# Mutating a minibinder against a small terminase subunit

The surface in question is a stretch of helices and an adjoining loop, with hydrophobic side chains scattered among charged ones. It belongs to the small terminase subunit from Gammaproteobacteria, and the sequence used may be one domain of that protein.

Target: MQGLRPGKKTLVERTAHEQILHRLRLAQARLKGIQSKAAKAVAKKELLPEFEGWIEGTLDSDNGRPDEVITTLMVWAVDCGDLPLALRIGEYVVRHNLSLPDNFGRDAADGTHGRNL

Starting binder: PTLEEIQEKFRKLLKGWFDVKRKKEKKKKKKKKDDDDDDEDDLEEKLRKYKKQFQELIREAREAIKKEKK

A model of the two together, with the target as the first chain:
């Protein structure tokens, strides 16, 4: 006998969002351990395909919600030289006036977290 | 322009845009009464210019990618 009424239409959405955000954080932790910019760019190129579903879903919905995942992926696309992808996301970012990730504009600061470009 | 040059332009533009947005937010928090609106107008104008430059860079990059694909 379960009193749980999962009127949560968001159960699937919440799971996907939590999964992609968790995946982003794991990827950021992996990148933090890489010292070379060239090696980071290679790693970002290998990581981007894992986020393609999120990217396509976000761009297709065109809802303009603040999204650390999508803006971080734009930066990674630029860093790894995937300009077609960077442009698709960049048009979305400009159209919706989204905020860039906190790390992107902080060159000075503590330095540790700011290296996760 | 090469794709590498476009990539560097992209990075510089995003950094400059973000810096101006942070300065504007910081000034808003100060809440100066009778403040000198000239400074606020300058920041708004810079934001407008960055958005235009970003849109132009997107077009320029599209054309460069088309030329390389042939």
């Amino acid at each position: 006998m379960q009193g749980l009424r999962p009127g949560k239409k968001t159960l699937v959405e919440r799971t996907a969002h939590e999964q992609i955000l968790h995946r982003l954080r794991l990827a950021q932790a992996r990148l933090k351990g890489i010292q070379s910019k060239a090696a980071k760019a290679v790693a970002k190129k290998e990581l981007l395909p894992e986020f393609e579903g999120w990217i396509e879903g976000t761009l297709d919905s065109d809802n303009g919600r603040p999204d650390e995942v999508i803006t971080t992926l734009m930066v990674w696309a630029v860093d790894c030289g995937d300009l077609p992808l960077a442009l698709r996301i960049g048009e979305y970012v400009v159209r919706h006036n989204l905020s860039l990730p906190d790390n992107f504009g902080r060159d000075a600061a503590d330095g540790t977290h700011g290296r996760n470009l | 322009p090469t794709l590498e040059e476009i990539q560097e332009k992209f990075r510089k533009l995003l950094k400059g845009w973000f810096d101006v947005k942070r300065k504007k937010e910081k000034k808003k928090k100060k809440k100066k009464k009778d403040d000198d609106d000239d400074d606020e107008d300058d920041l708004e104008e810079k934001l407008r210019k960055y958005k235009k430059q970003f849109q132009e860079l997107i077009r320029e990059a599209r054309e460069a990618i088309k030329k390389e694909k042939k």

All structures and binding effects here were computed from models, not measured. Residues numbered up to 70 below are the binder's, and higher numbers are the target's.

## Trial 1: alanine in place of Leu14, leucine in place of Phe18

There was reason to expect that these two smaller side chains weakened binding. Neither the variant nor the start could be placed reliably on the target, so contacts offered no explanation. The starting design stayed.

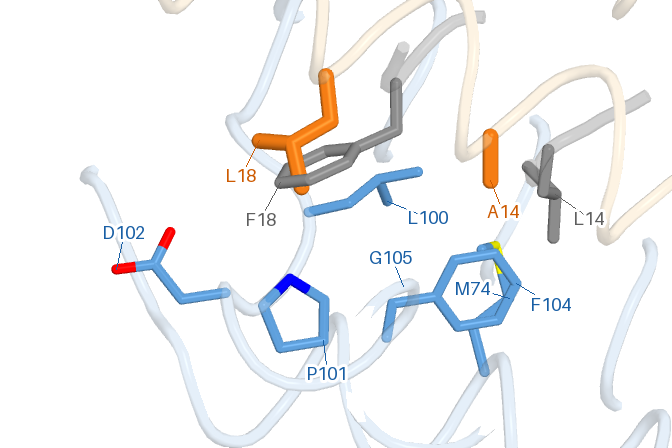
Leu18 and Ala14 near target Met74, Leu100 and Phe104, with old side chains gray, new ones orange and target residues blue. In every panel, a dashed line is a polar contact in that particular model; only those that persist from model to model count as bonds in the text.

## Trial 2: glutamine in place of Lys21, leucine in place of Gln55

These mutations, one on each binder helix, increased predicted affinity and gave the best design so far. The binder now had a well-defined position: Gln21 lay against target Ser99 and Leu100, hydrogen bonding to the latter's backbone, while Leu55 met hydrophobic Val94. Either mutation could have been responsible.

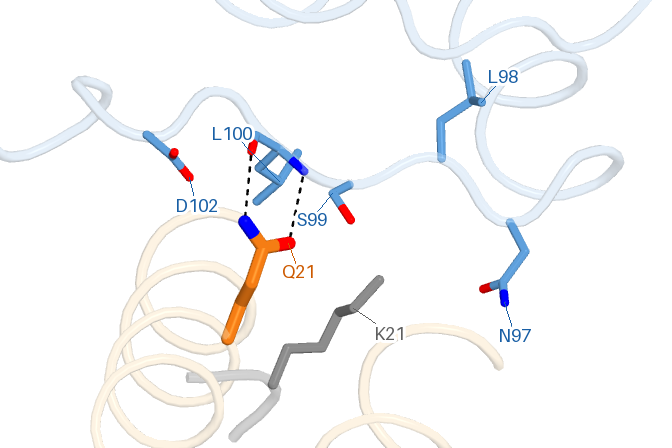
Glutamine in place of Lys21, near target Ser99 and Leu100.

## Trial 3: arginine in place of Phe54, glutamate in place of Ile58

Two new charges left the modelled hold looser than in the best design so far, and were discarded. Phe54 had covered target Met74, Gly90 and Val94, and Ile58 had touched Leu87, Gly90 and Glu91. The variant no longer docked convincingly, perhaps because burying charges on this largely nonpolar surface is costly.

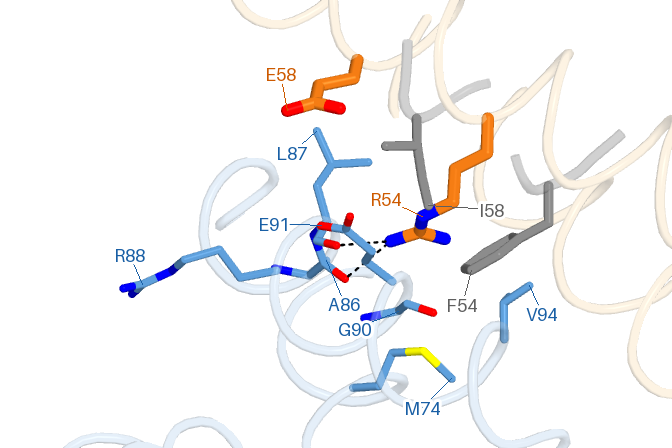
Arg54 and Glu58 near target Leu87, Glu91 and Val94.

## Trial 4: tyrosine in place of Phe18, isoleucine in place of Phe54

In the model, this pair appeared to enhance binding, and it was kept. Tyr18 preserved the ring's contacts with target Leu100, Phe104 and Gly105 and added a hydrogen bond to the Asp102 backbone. Ile54 retained only Val94. Elsewhere a few contacts went, while binder Phe10 reached Ala86 and Arg11 reached Val78.

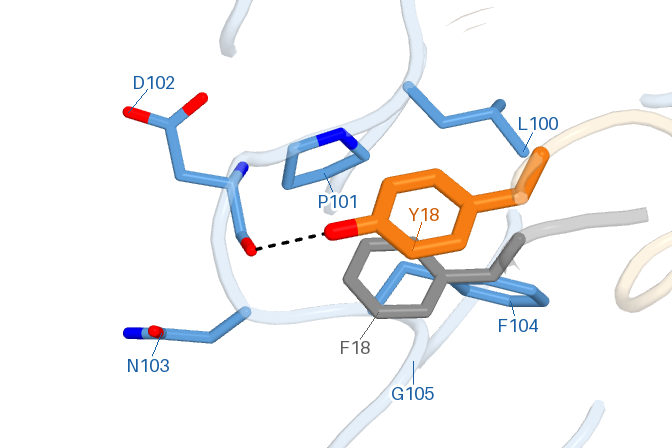
Tyrosine in place of Phe18, near target Asp102 and Phe104.

## Trial 5: histidine in place of Gln21 and Arg62

The binder received two histidines. Its predicted grip loosened, so both were dropped. Gln21 had hydrogen bonded to the target backbone at Leu98 and Leu100, whereas His21 only grazed Asn97 and Ser99. His62, shorter than arginine and usually neutral, lost the salt bridge to Glu91.

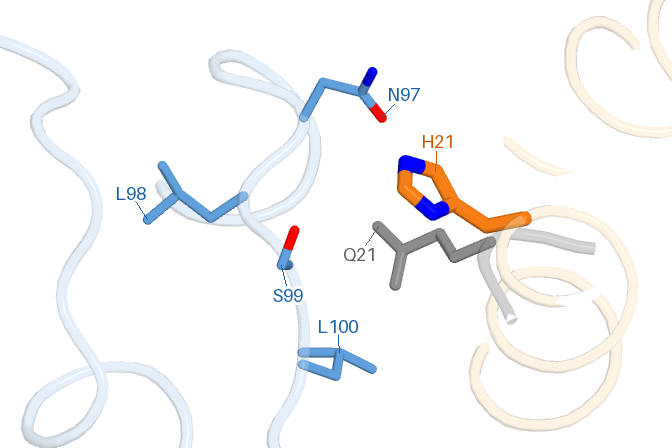
Histidine in place of Gln21, near target Asn97 through Leu100.

## Trial 6: arginine in place of Gln7

Arginine here was expected to strengthen binding, and it was carried forward. Like glutamine, it hydrogen bonded to the target's Val78 backbone and touched Leu83, but it also leaned on Val78, a plausible benefit of its longer side chain. Binder Ile65 gained Leu83, while Arg11 lost its bond to Val78.

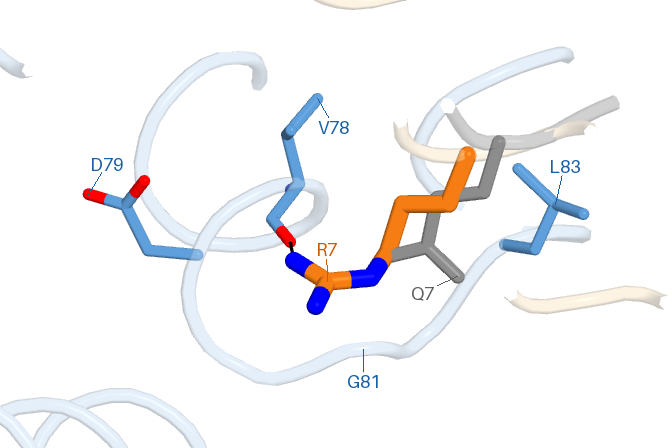
Arginine in place of Gln7, near target Val78 and Leu83.

## Trial 7: valine in place of Ile6, glutamine in place of Lys51

These mutations hardly altered predicted affinity and were not adopted. Val6 touched target Leu83 as isoleucine had. Gln51 kept lysine's contact with Val94 and added a hydrogen bond to its backbone, with no evident net benefit.

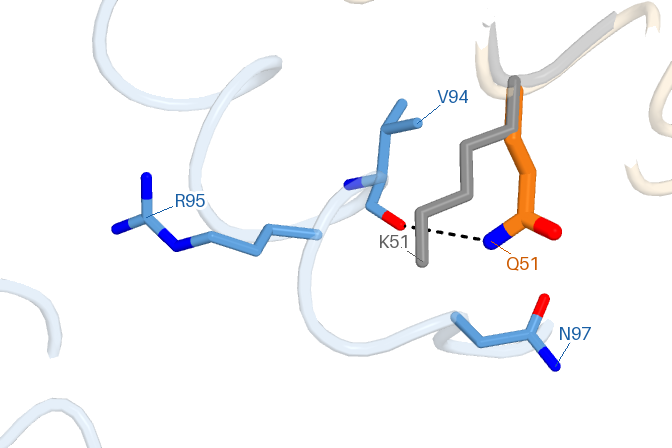
Glutamine in place of Lys51, near target Val94.

## Trial 8: valine in place of Leu3, tryptophan in place of Arg11

This pair left the computed hold looser and was set aside. Position 3 still touched target Leu83. Trp11 spread over Val75, Val78 and Phe104 but gave up arginine's salt bridge to Asp79, suggesting that extra hydrophobic contact could not replace the charge pair.

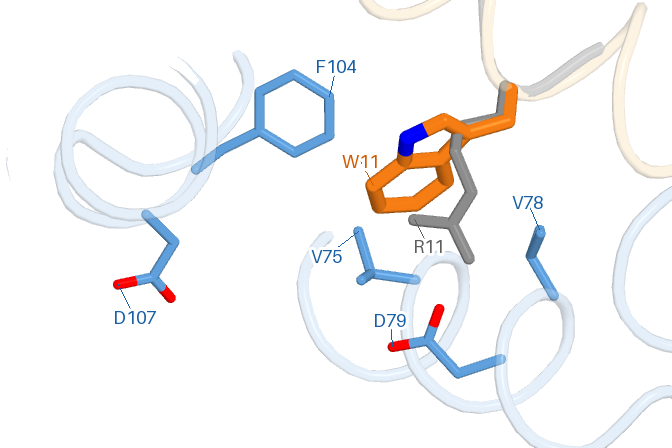
Tryptophan in place of Arg11, near target Val78, Asp79 and Phe104.

## Trial 9: methionine in place of Gln21, serine in place of Ile58

Modelled together, these mutations appeared to leave binding about the same, and neither was kept. Met21 traded glutamine's two backbone hydrogen bonds for contact with target Ser99. Ser58 still touched Leu87 and Glu91 and now hydrogen bonded to the latter, while binder Trp17 bonded to the Leu98 backbone. Gains and losses may have cancelled.

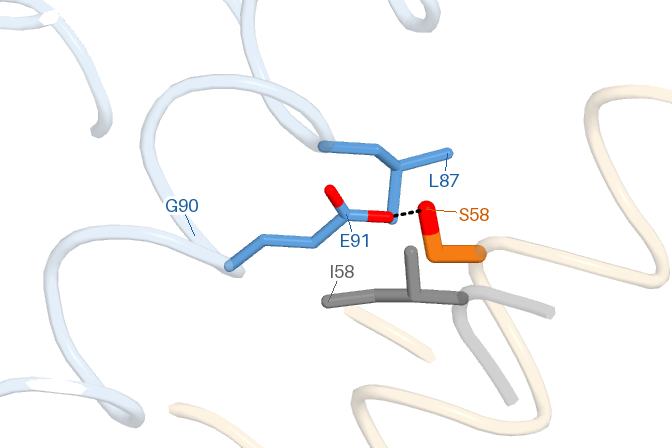
Serine in place of Ile58, near target Leu87 and Glu91.

## Trial 10: lysine in place of Arg7, phenylalanine in place of Ala61, aspartate in place of Arg62

The binder took three mutations. Its predicted grip loosened greatly, and they were rejected. The original residues had contacted target Val78, Leu83, Leu87 and Glu91, but the variant found no dependable position. Asp62 may have repelled Glu91, or Phe61 may have crowded Leu87.

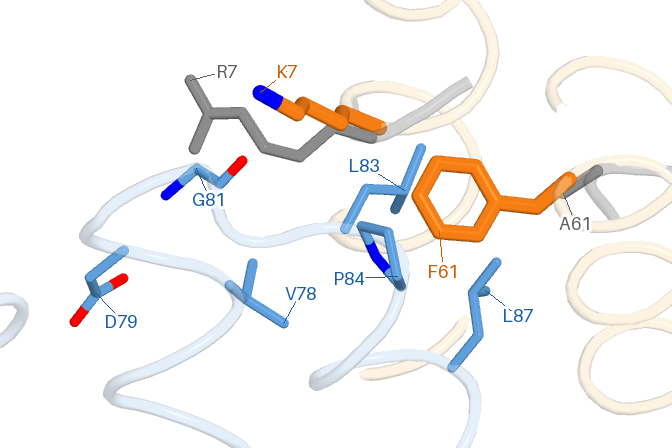
Lys7 and Phe61, overlaid on the earlier design's pose, near target Val78 and Leu87.

## Trial 11: alanine in place of Tyr18

There was reason to expect that alanine made binding neither much stronger nor much weaker, and tyrosine stayed. Ala18 kept target Leu100 but lost Phe104, Gly105 and the Asp102 hydrogen bond. The contacts did not explain such tolerance, which cautioned against crediting tyrosine for trial 4.

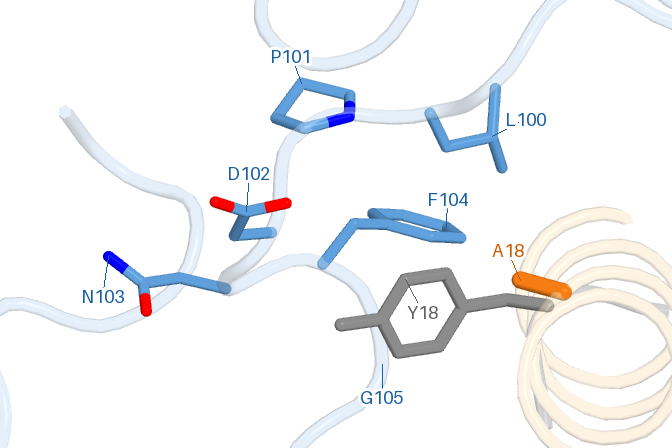
Alanine in place of Tyr18, near target Leu100 and Phe104.

## Trial 12: isoleucine in place of Tyr18, glutamate in place of Gln21, proline in place of Ile58, histidine in place of Arg62

These four mutations sharply decreased predicted affinity and were discarded. The binder shifted, Ile18 retained only target Phe104, and positions 21 and 62 lost their backbone bonds and salt bridge, respectively. Pro58 still touched Leu87 and Glu91, but may have distorted the second helix, since proline lacks a backbone hydrogen bond donor.

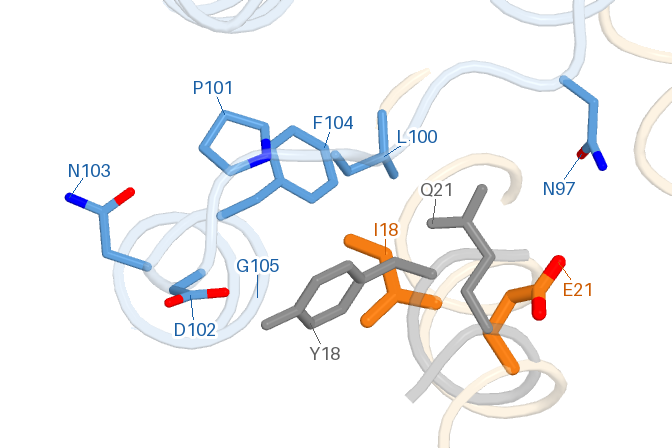
Ile18 and Glu21 near target Asn97, Leu100 and Phe104.

## Trial 13: tryptophan in place of Arg7, leucine in place of Arg11

Replacing both arginines left the modelled hold far looser than in the best design so far, so they stayed. Both new side chains touched target Val78, and Trp7 also reached Leu83 and Ala86. However, the Val78 backbone bond and Asp79 salt bridge vanished, and binder Leu3 and Ile6 lost Leu83. This patch apparently needed polar partners too.

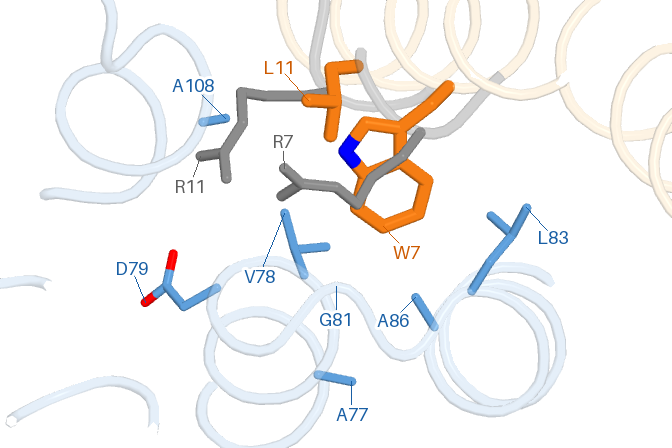
Trp7 and Leu11 near target Val78, Asp79 and Leu83.

## Trial 14: tyrosine in place of Leu14, methionine in place of Trp17, phenylalanine in place of Gln21 and Ile54

In the model, this set appeared to impair binding severely, and it was dropped. Leu14 had rested on target Met74 and Phe104, and Trp17 had spanned Val93, Val94, Asn97 and Leu100. Disturbing that fit might explain why the variant could not be docked reliably, though no mutation was isolated.

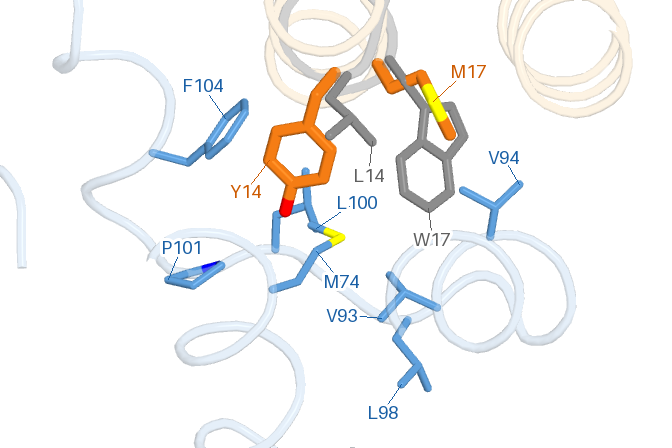
Met17 and Tyr14, overlaid on the earlier design's pose, near target Met74, Val93 and Phe104.

## Trial 15: aspartate in place of Lys12, histidine in place of Tyr18, glycine in place of Ala61

The binder changed at three positions. Its predicted grip tightened, and all three mutations were kept. His18 retained target Leu100 and Phe104, and bonded to the backbone of Pro101 instead of Asp102. Gly61 only brushed Leu87, where alanine had rested, and position 12 had no lasting contact before or after. The contacts gave no clear reason for the gain.

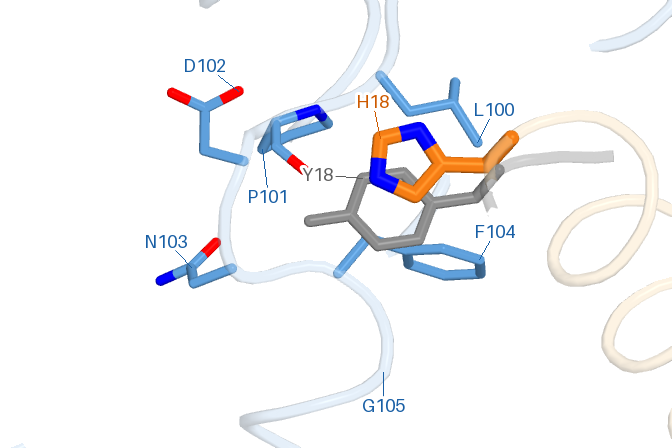
Histidine in place of Tyr18, near target Pro101 and Phe104.

## Trial 16: valine in place of Leu3, leucine in place of Lys15, alanine in place of Lys27, glutamine in place of Lys70

These mutations were expected to strengthen binding, and all were adopted. Lys15 had touched only target Gly105, while leucine also reached Phe104, as binder Arg11 now did. Val3 kept Leu83, and positions 27 and 70 remained without steady contacts. Better coverage of the Phe104 ring was a plausible, though unisolated, cause.

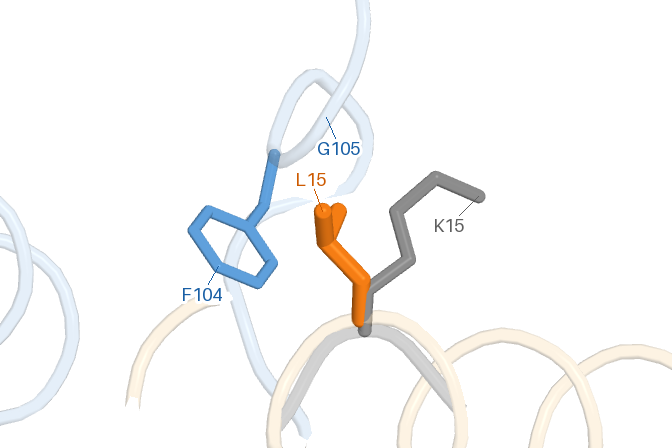
Leucine in place of Lys15, near target Phe104 and Gly105.

## The resulting design

Trial 16 gave the best design overall, predicted to bind far better than the start and with a confidently modelled interface. It combined the mutations of trials 2, 4, 6, 15 and 16, with histidine superseding tyrosine at position 18.

Final binder: PTVEEIREKFRDLLLGWHDVQRKKEKAKKKKKKDDDDDDEDDLEEKLRKYKKQILELIREGREAIKKEKQ

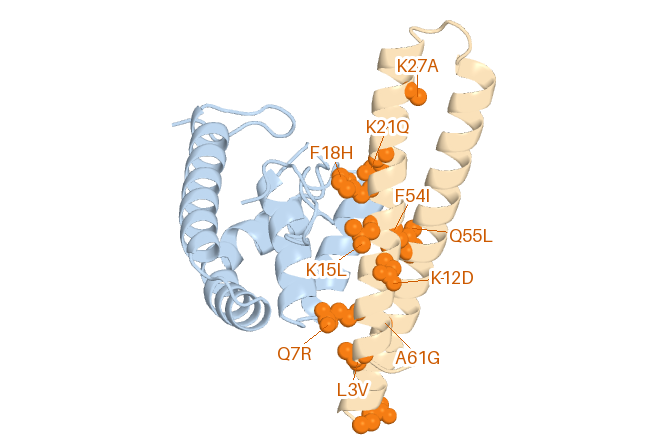
The final complex, with the target pale blue, the binder pale orange and side chains that differ from the start as orange spheres.

## What this target wants

The predictions favored a hydrophobic face built from both binder helices. On the first, Val3 and Ile6 met target Leu83, Phe10 covered Val78, Ala86 and Leu87, Leu14 and Leu15 met Phe104, and Trp17 spanned Val93, Val94 and Leu100. On the second, Ile54 and Leu55 covered target Val94, Ile58 met Leu87, and Ile65 met Leu83 and Pro84.

They also favored arginines at binder positions 7, 11 and 62, facing the target's Val78 backbone, Asp79 and Glu91, respectively. Position 18 tolerated even alanine, and serine at 58 was tolerated alongside methionine at 21.

Although the evidence came from combined mutations, the predictions argued against hydrophobic replacements at 7 and 11, charges at 54 and 58, proline at 58, losing the positive charge at 62, and reshaping Leu14 and Trp17.